The target is a peptidoglycan-binding protein from Nonomuraea turkmeniaca.

Target sequence: MPVLEVGDDCYDVKTLRANLFARGGLNEKVYGGAVGLRSWLESTKYDAALREDVMAFQRRMNLADDGVVGAKTWPALLRVP

Starting nanobody, numbered sequentially along the chain: QVQLVESGGGLVQPGGSLRLSCVDSRSISSPLTMNWYRQAPGKERELVAALNSGGGTDYADSVKGRFTISRDNAKNTVYLQMRDLKPEDTAVYYCNLILGAFVPDEPWGQGTQVTVSS

In silico complex, binder last:
Amino acid sequence: MPVLEVGDDCYDVKTLRANLFARGGLNEKVYGGAVGLRSWLESTKYDAALREDVMAFQRRMNLADDGVVGAKTWPALLRVP
Amino acid sequence: QVQLVESGGGLVQPGGSLRLSCVDSRSISSPLTMNWYRQAPGKERELVAALNSGGGTDYADSVKGRFTISRDNAKNTVYLQMRDLKPEDTAVYYCNLILGAFVPDEPWGQGTQVTVSS
């Protein structure tokens, strides 16, 4: 899996977003409903808002909250609860 | 710390218009989702409108076509434009920001009263 951080613009950012949605409990309301979720999931940009959400996830998983999705964060995202 | 300030409410006649504003005192906000809720006396708080960071919106059926949620990024302000107001729109209106799926919920503000009466 690639290393992702703020400023990246690539297809793997969509994979990150999809996994964050799943780890957050598939809750469409967080994204403003089904239409809002769809547009959010289609973004390839690792923007500042995404970084803050990744950092919060990292803290929840007792990882370094550096906003960098690498070798420790990817397994936490992909792990079944 | 985090403080949302709602304004723009008031007394208006049926058929009238109001624009509500919500200002985030942090001025740093890149929220995941911006919401307007309302609560009428004796009722549960209900979602009225939502706007996500990607521009997607959703509305309660009772307000579709009459209310529009929008954002002015330069002013860090979220708006609710209300048109064709009806007595059943009378409520305290609250804005709410969701900063991220894993970020703790923000506390509610005081809200702004909208009263639609002849």
């Amino acid at each position: 899996m690639p290393v992702l951080e703020v400023g990246d613009d690539c297809y793997d950012v969509k994979t990150l977003r999809a996994n964050l949605f799943a780890r957050g409990g598939l809750n469409e309301k967080v994204y403003g409903g089904a239409v809002g979720l769809r547009s959010w999931l289609e973004s390839t940009k690792y923007d500042a808002a995404l970084r803050e959400d990744v950092m919060a996830f990292q803290r929840r998983m007792n990882l370094a909250d550096d906003g960098v999705v690498g070798a420790k964060t990817w397994p936490a995202l992909l792990r079944v609860p | 710390q985090v403080q949302l300030v709602e304004s723009g409410g008031g007394l208006v006649q049926p058929g009238g218009s109001l624009r509500l504003s919500c200002v985030d005192s942090r001025s740093i906000s890149s929220p995941l989702t911006m919401n307007w809720y309302r609560q009428a006396p004796g009722k549960e708080r209900e979602l009225v409108a939502a706007l996500n960071s990607g521009g997607g919106t959703d509305y309660a059926d009772s307000v579709k076509g009459r209310f529009t949620i929008s954002r002015d990024n330069a002013k860090n302000t979220v708006y609710l434009q209300m048109r064709d107001l009806k007595p059943e729109d009378t409520a305290v209106y609250y804005c709410n920001l969701i900063l991220g799926a894993f970020v703790p919920d923000e506390p509610w503000g005081q809200g702004t009263q909208v009263t639609v009466s002849s």

All structures and binding outcomes described here are computed predictions, not measurements.

Trial 1. In the binder's CDR3, F102 rests against target L20, R23, G24, A56, F57 and R60, and its backbone hydrogen-bonds to target D53. How does the F102I substitution alter the predicted interaction?

Result: The interaction is diminished, and the variant cannot be placed on the target with confidence. Isoleucine is still hydrophobic, so this site probably also needs the size or flat shape of the ring.

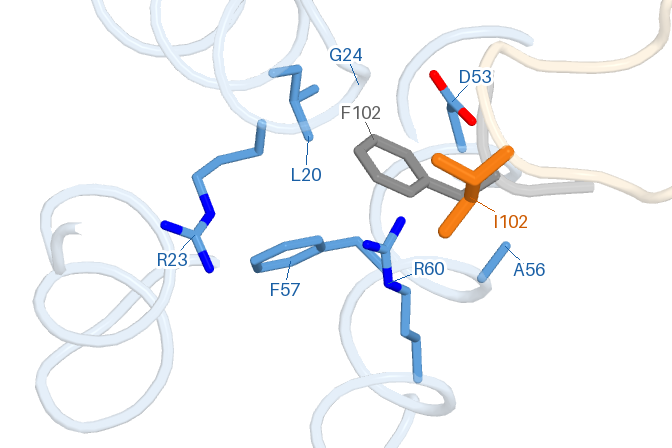
F102I laid onto the earlier pose, with the old side chain gray, the new one orange and target residues, including L20, F57 and R60, blue. Throughout, dashed lines are the polar contacts of just the one model drawn; the text follows the consensus of the predictions, so the two can differ.

Trial 2. Binder T33, in CDR1, hydrogen-bonds to the backbone of target V30. How should T33V rank in predicted binding against the best design so far, still the starting nanobody?

Result: Below it, with no reliable binding geometry. Valine has nearly the shape of threonine but a methyl in place of the hydroxyl, which points to the lost hydrogen bond as the cause.

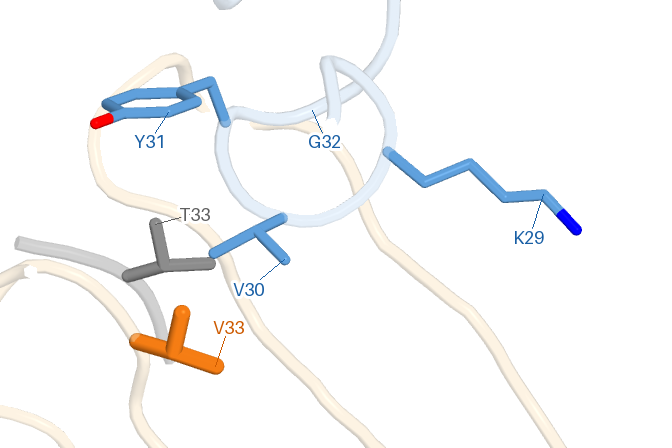
T33V beside target K29, V30, Y31 and G32.

Trial 3. F102G removes the binder side chain that lies against target L20, F57 and their neighbors. Is the variant predicted to bind worse than the best design so far?

Result: Yes, far worse, and its position on the target is uncertain. Glycine presumably leaves this helical surface uncovered and may also make CDR3 more flexible.

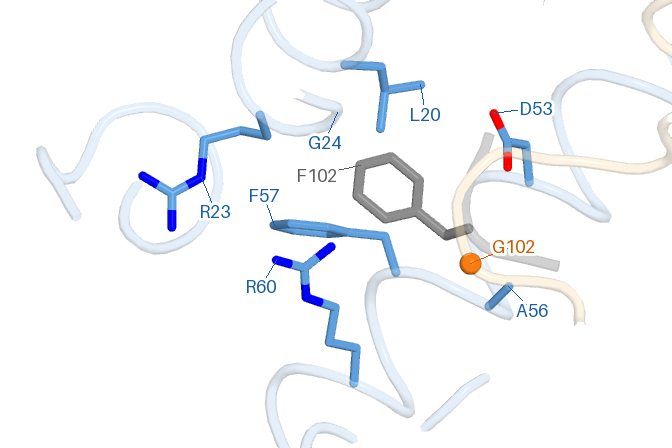
F102G laid onto the earlier pose, among target L20, R23, F57 and R60.

Trial 4. T33Y puts a large aromatic residue where the binder's threonine bonds to the target's V30 backbone. Is it expected to harm or help the complex?

Result: To harm it greatly. No convincing complex emerges. Tyrosine has a hydroxyl too, but probably holds it too far out to make the same bond, while its ring may crowd the target.

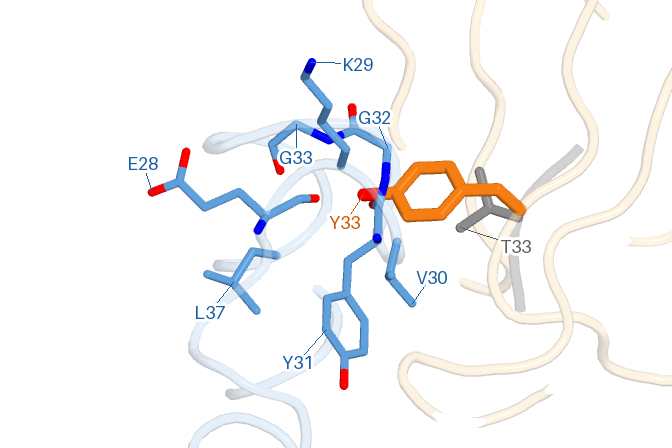
T33Y laid onto the earlier pose, near target V30, Y31, G32 and L37.

Trial 5. Binder G100, in CDR3, only grazes target D53. Is the G100Y variant predicted to be a stronger binder?

Result: No, a far weaker one, without a dependable placement. Sparse contact need not mean spare room: the ring may not fit, or the loop may rely on backbone angles that glycine adopts easily.

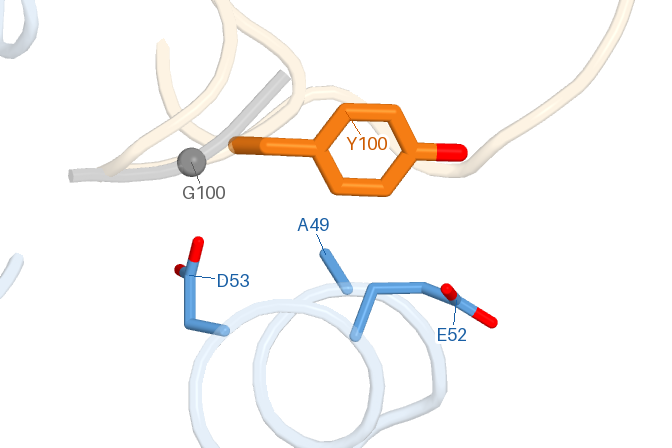
G100Y near target A49, E52 and D53.

Trial 6. T33L replaces the binder's hydrogen-bonding partner for target V30 with a longer, nonpolar side chain. How does this substitution alter the modelled interaction?

Result: It is greatly diminished, and the binding arrangement is unresolved. Leucine both lacks the hydroxyl and adds bulk, which may be why the loss is larger than with valine.

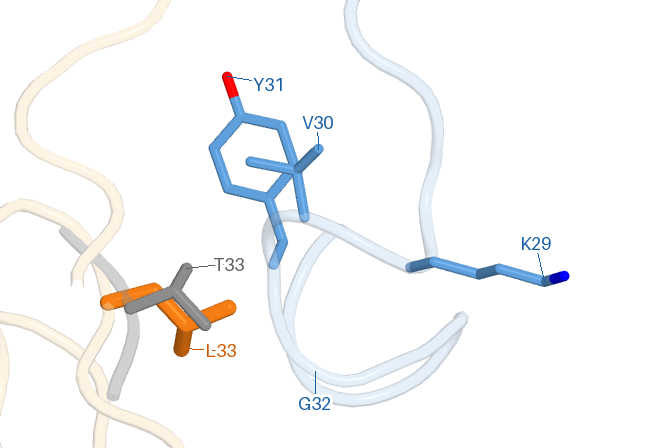
T33L beside target K29, V30, Y31 and G32.

Trial 7. Binder I98, in CDR3, makes nonpolar contact with target V30. Where should I98L rank against the best design so far in predicted binding?

Result: Below it, and the variant has no well-defined position on the target. The two side chains are equal in size and differ in where they branch, so shape seems to matter, either for meeting V30 or for supporting the loop.

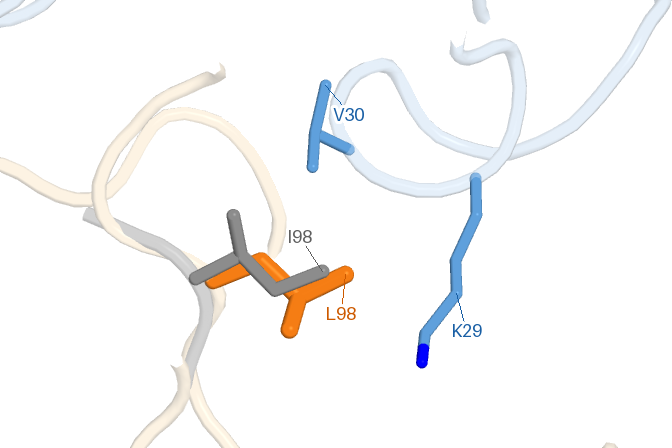
I98L next to target K29 and V30.

Trial 8. F102R puts a positive charge where the binder's ring touches target L20, R23, F57 and R60. Is binding expected to be worse than for the best design so far?

Result: Yes, much worse, with no trustworthy structure of the complex. Arginine is likely a poor match for a largely nonpolar patch flanked by the target's own arginines.

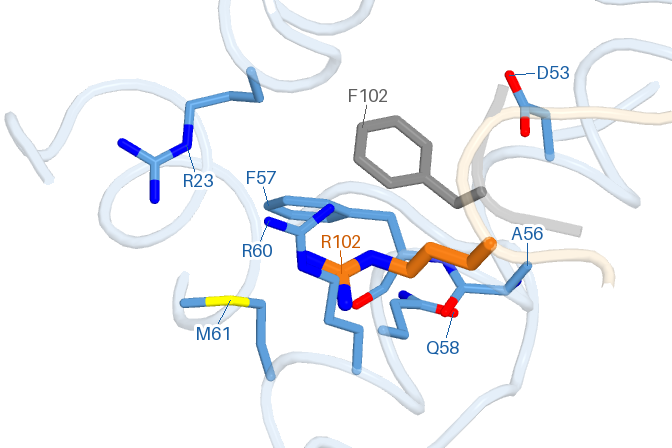
F102R laid onto the earlier pose, near target R23, D53, F57 and R60.

Trial 9. Binder D58, in CDR2, lightly brushes the target loop at G32 and G33. Is D58N predicted to be harmful or helpful to the complex?

Result: Helpful, and D58N is carried forward. N58 sits against target G32 and hydrogen-bonds to its backbone. Binder S53 gains a hydrogen bond to target W40, and binder N52 shifts its packing from target G36 to W40. Unlike aspartate, asparagine can donate a side-chain hydrogen bond, which plausibly suits the exposed backbone of a glycine loop.

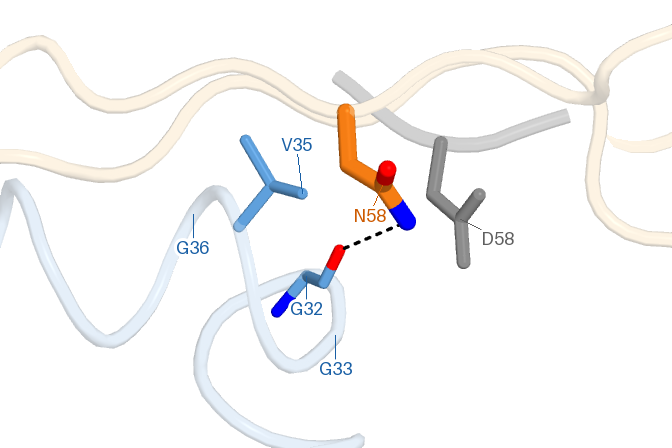
D58N beside target G32, G33, V35 and G36.

Trial 10. Binder A101, in CDR3, hydrogen-bonds through its backbone to target D53. Does adding A101W to the D58N design give a stronger predicted binder?

Result: No, a weaker one. W101 keeps that bond, adds a backbone bond to target N27 and contacts target L26, V30, Y31, G36, L37 and W40. The binder shifts, bringing its I98 against target N27 and K29 and its L99 against target E52. However, binder L32 leaves target Y31 and W40, and binder T33 loses its bond to V30. Displacing CDR1 apparently costs more than the new contacts return.

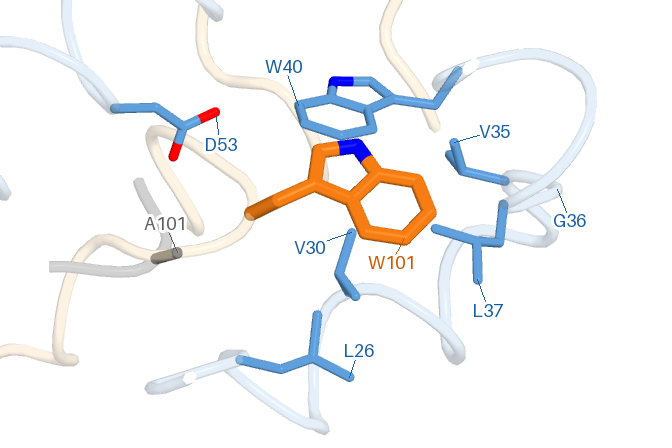
A101W among target L26, V30, L37, W40 and D53.

Trial 11. N58A trims away the binder amide that bonds to the backbone of target G32. How does this substitution alter the computed interaction?

Result: It is sharply diminished, and the binder can no longer be positioned reliably. Alanine is uncharged too, so the benefit of asparagine probably comes from its amide and not merely from removing aspartate's charge.

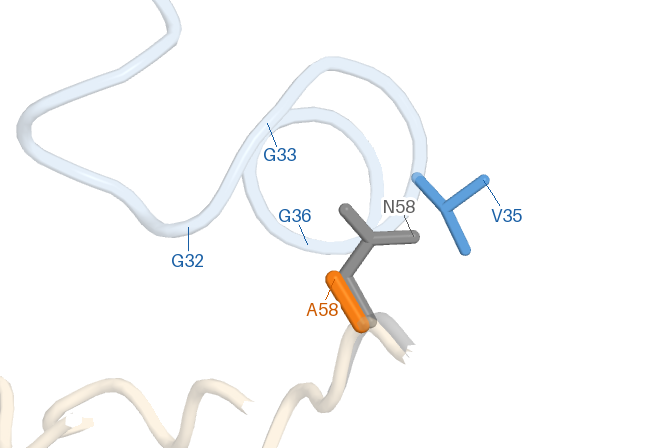
N58A laid onto the earlier pose, beside target G32, G33, V35 and G36.

Trial 12. Binder G54, in CDR2, makes only glancing contact with target S39 and W40. How should G54V rank against the best design so far in predicted binding?

Result: Far above it, and G54V is kept alongside D58N. V54 nestles against target S39, W40 and S43, while binder N58 loses its packing against target G32 but retains the hydrogen bond. A compact nonpolar side chain likely fills space that glycine leaves empty beside the tryptophan.

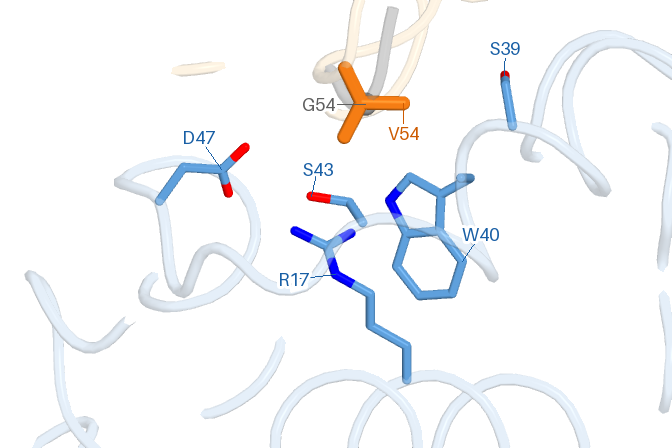
G54V near target S39, W40 and S43.

Trial 13. V54N puts a polar residue of similar size where the binder's valine meets target S39, W40 and S43. Is the variant predicted to bind worse than the best design so far?

Result: Yes, far worse. N54 still touches W40, hydrogen-bonds to target R17 and S43, and bonds through its backbone to S39. These bonds may fail to repay the cost of stripping water from the amide and giving up valine's nonpolar fit.

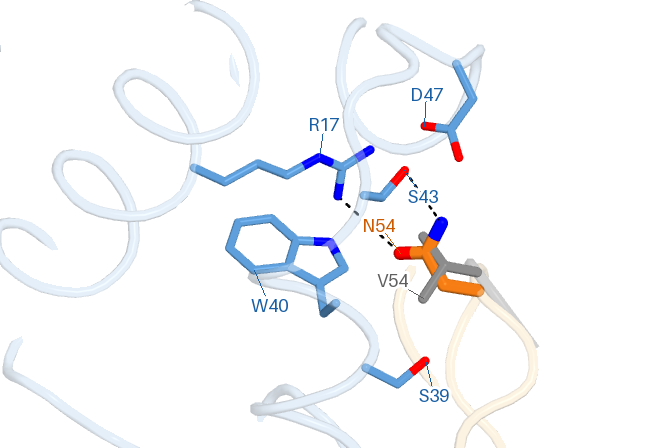
V54N among target R17, S39, W40 and S43.

Trial 14. V54W offers target S39, W40 and S43 a much larger hydrophobic side chain than the binder's valine. Is it expected to be harmful or helpful?

Result: Very harmful, and no credible bound arrangement is found. Tryptophan probably overfills a space that valine fits.

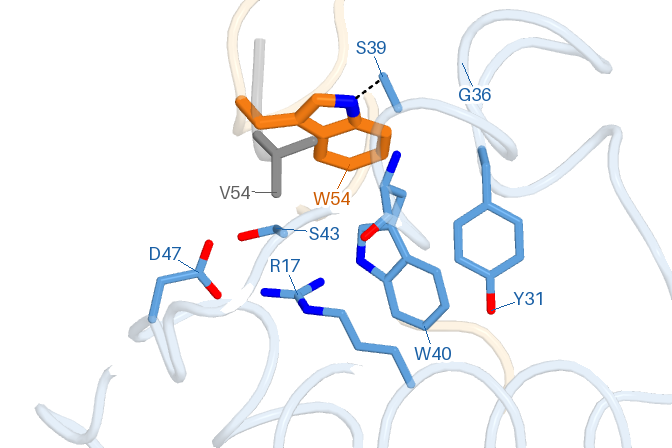
V54W near target R17, Y31, S39, W40 and S43.

Trial 15. T33N exchanges the binder hydroxyl that bonds to the target's V30 backbone for an amide. Is this variant a stronger binder in the prediction?

Result: No, it is far weaker. N33 only skims target V30 and A49, and the hydrogen bond is gone. Binder L32 trades target V30 and Y31 for A49, which binder S30 releases. Binder S53 gains a bond to target D47, and binder N58 settles against target G32 again. Polarity alone seems insufficient at position 33, where threonine's reach and geometry probably matter.

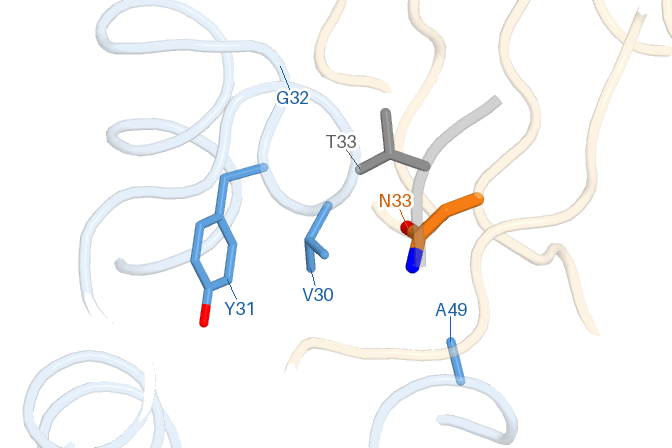
T33N near target V30, Y31, G32 and A49.

Trial 16. Binder S30, in CDR1, lies against target A48 and A49. How does the S30N substitution alter the predicted interaction?

Result: It leaves the interaction essentially unaltered, so serine stays. N30 touches the same alanines, suggesting that either small polar residue can serve here.

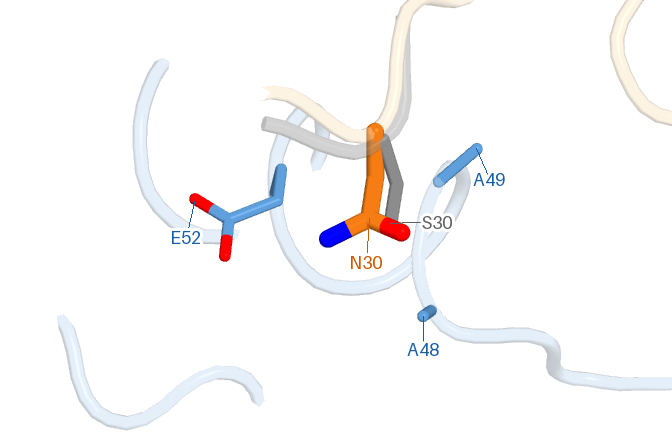
S30N beside target A48, A49 and E52.

The best design overall is D58N+G54V. It is predicted to bind far better than the starting nanobody, with moderate confidence in the modelled interface.

Final sequence: QVQLVESGGGLVQPGGSLRLSCVDSRSISSPLTMNWYRQAPGKERELVAALNSVGGTNYADSVKGRFTISRDNAKNTVYLQMRDLKPEDTAVYYCNLILGAFVPDEPWGQGTQVTVSS

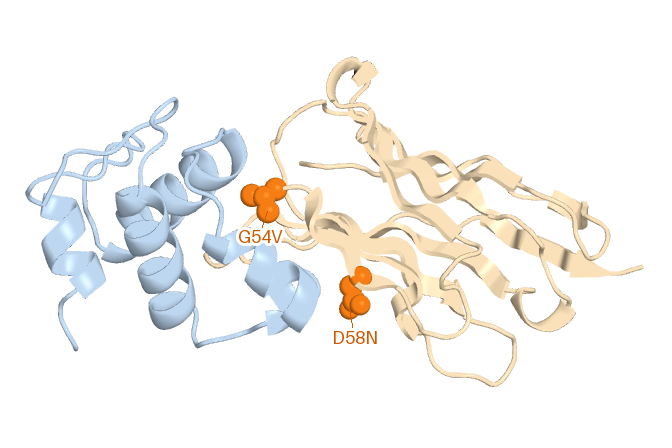
The final complex, with the target pale blue, the binder pale orange and the side chains changed by D58N+G54V as orange spheres.

Against this target, the predictions favor a binder that combines closely fitted nonpolar side chains with hydrogen bonds to the target's backbone. In CDR3 they favor phenylalanine at 102 for the patch around target L20 and F57, isoleucine at 98 against target V30, and the small G100 and A101, with the backbones of 101 and 102 bonding to target D53. In CDR1 they favor threonine at 33 for the V30 backbone. Binder L32 covers target V30, Y31 and W40, though its own substitution is untested, and position 30 accepts serine or asparagine. In CDR2 they favor a compact nonpolar valine at 54 beside target W40 and an amide at 58 for the target's G32 backbone.

They disfavor losing the ring at 102, altering the branching at 98, disrupting the hydrogen bonds at 33 or 58, placing an amide at 54, and adding bulky aromatics at 33, 54, 100 or 101. Extra contacts do not by themselves improve predicted binding, particularly when they displace ones that already fit.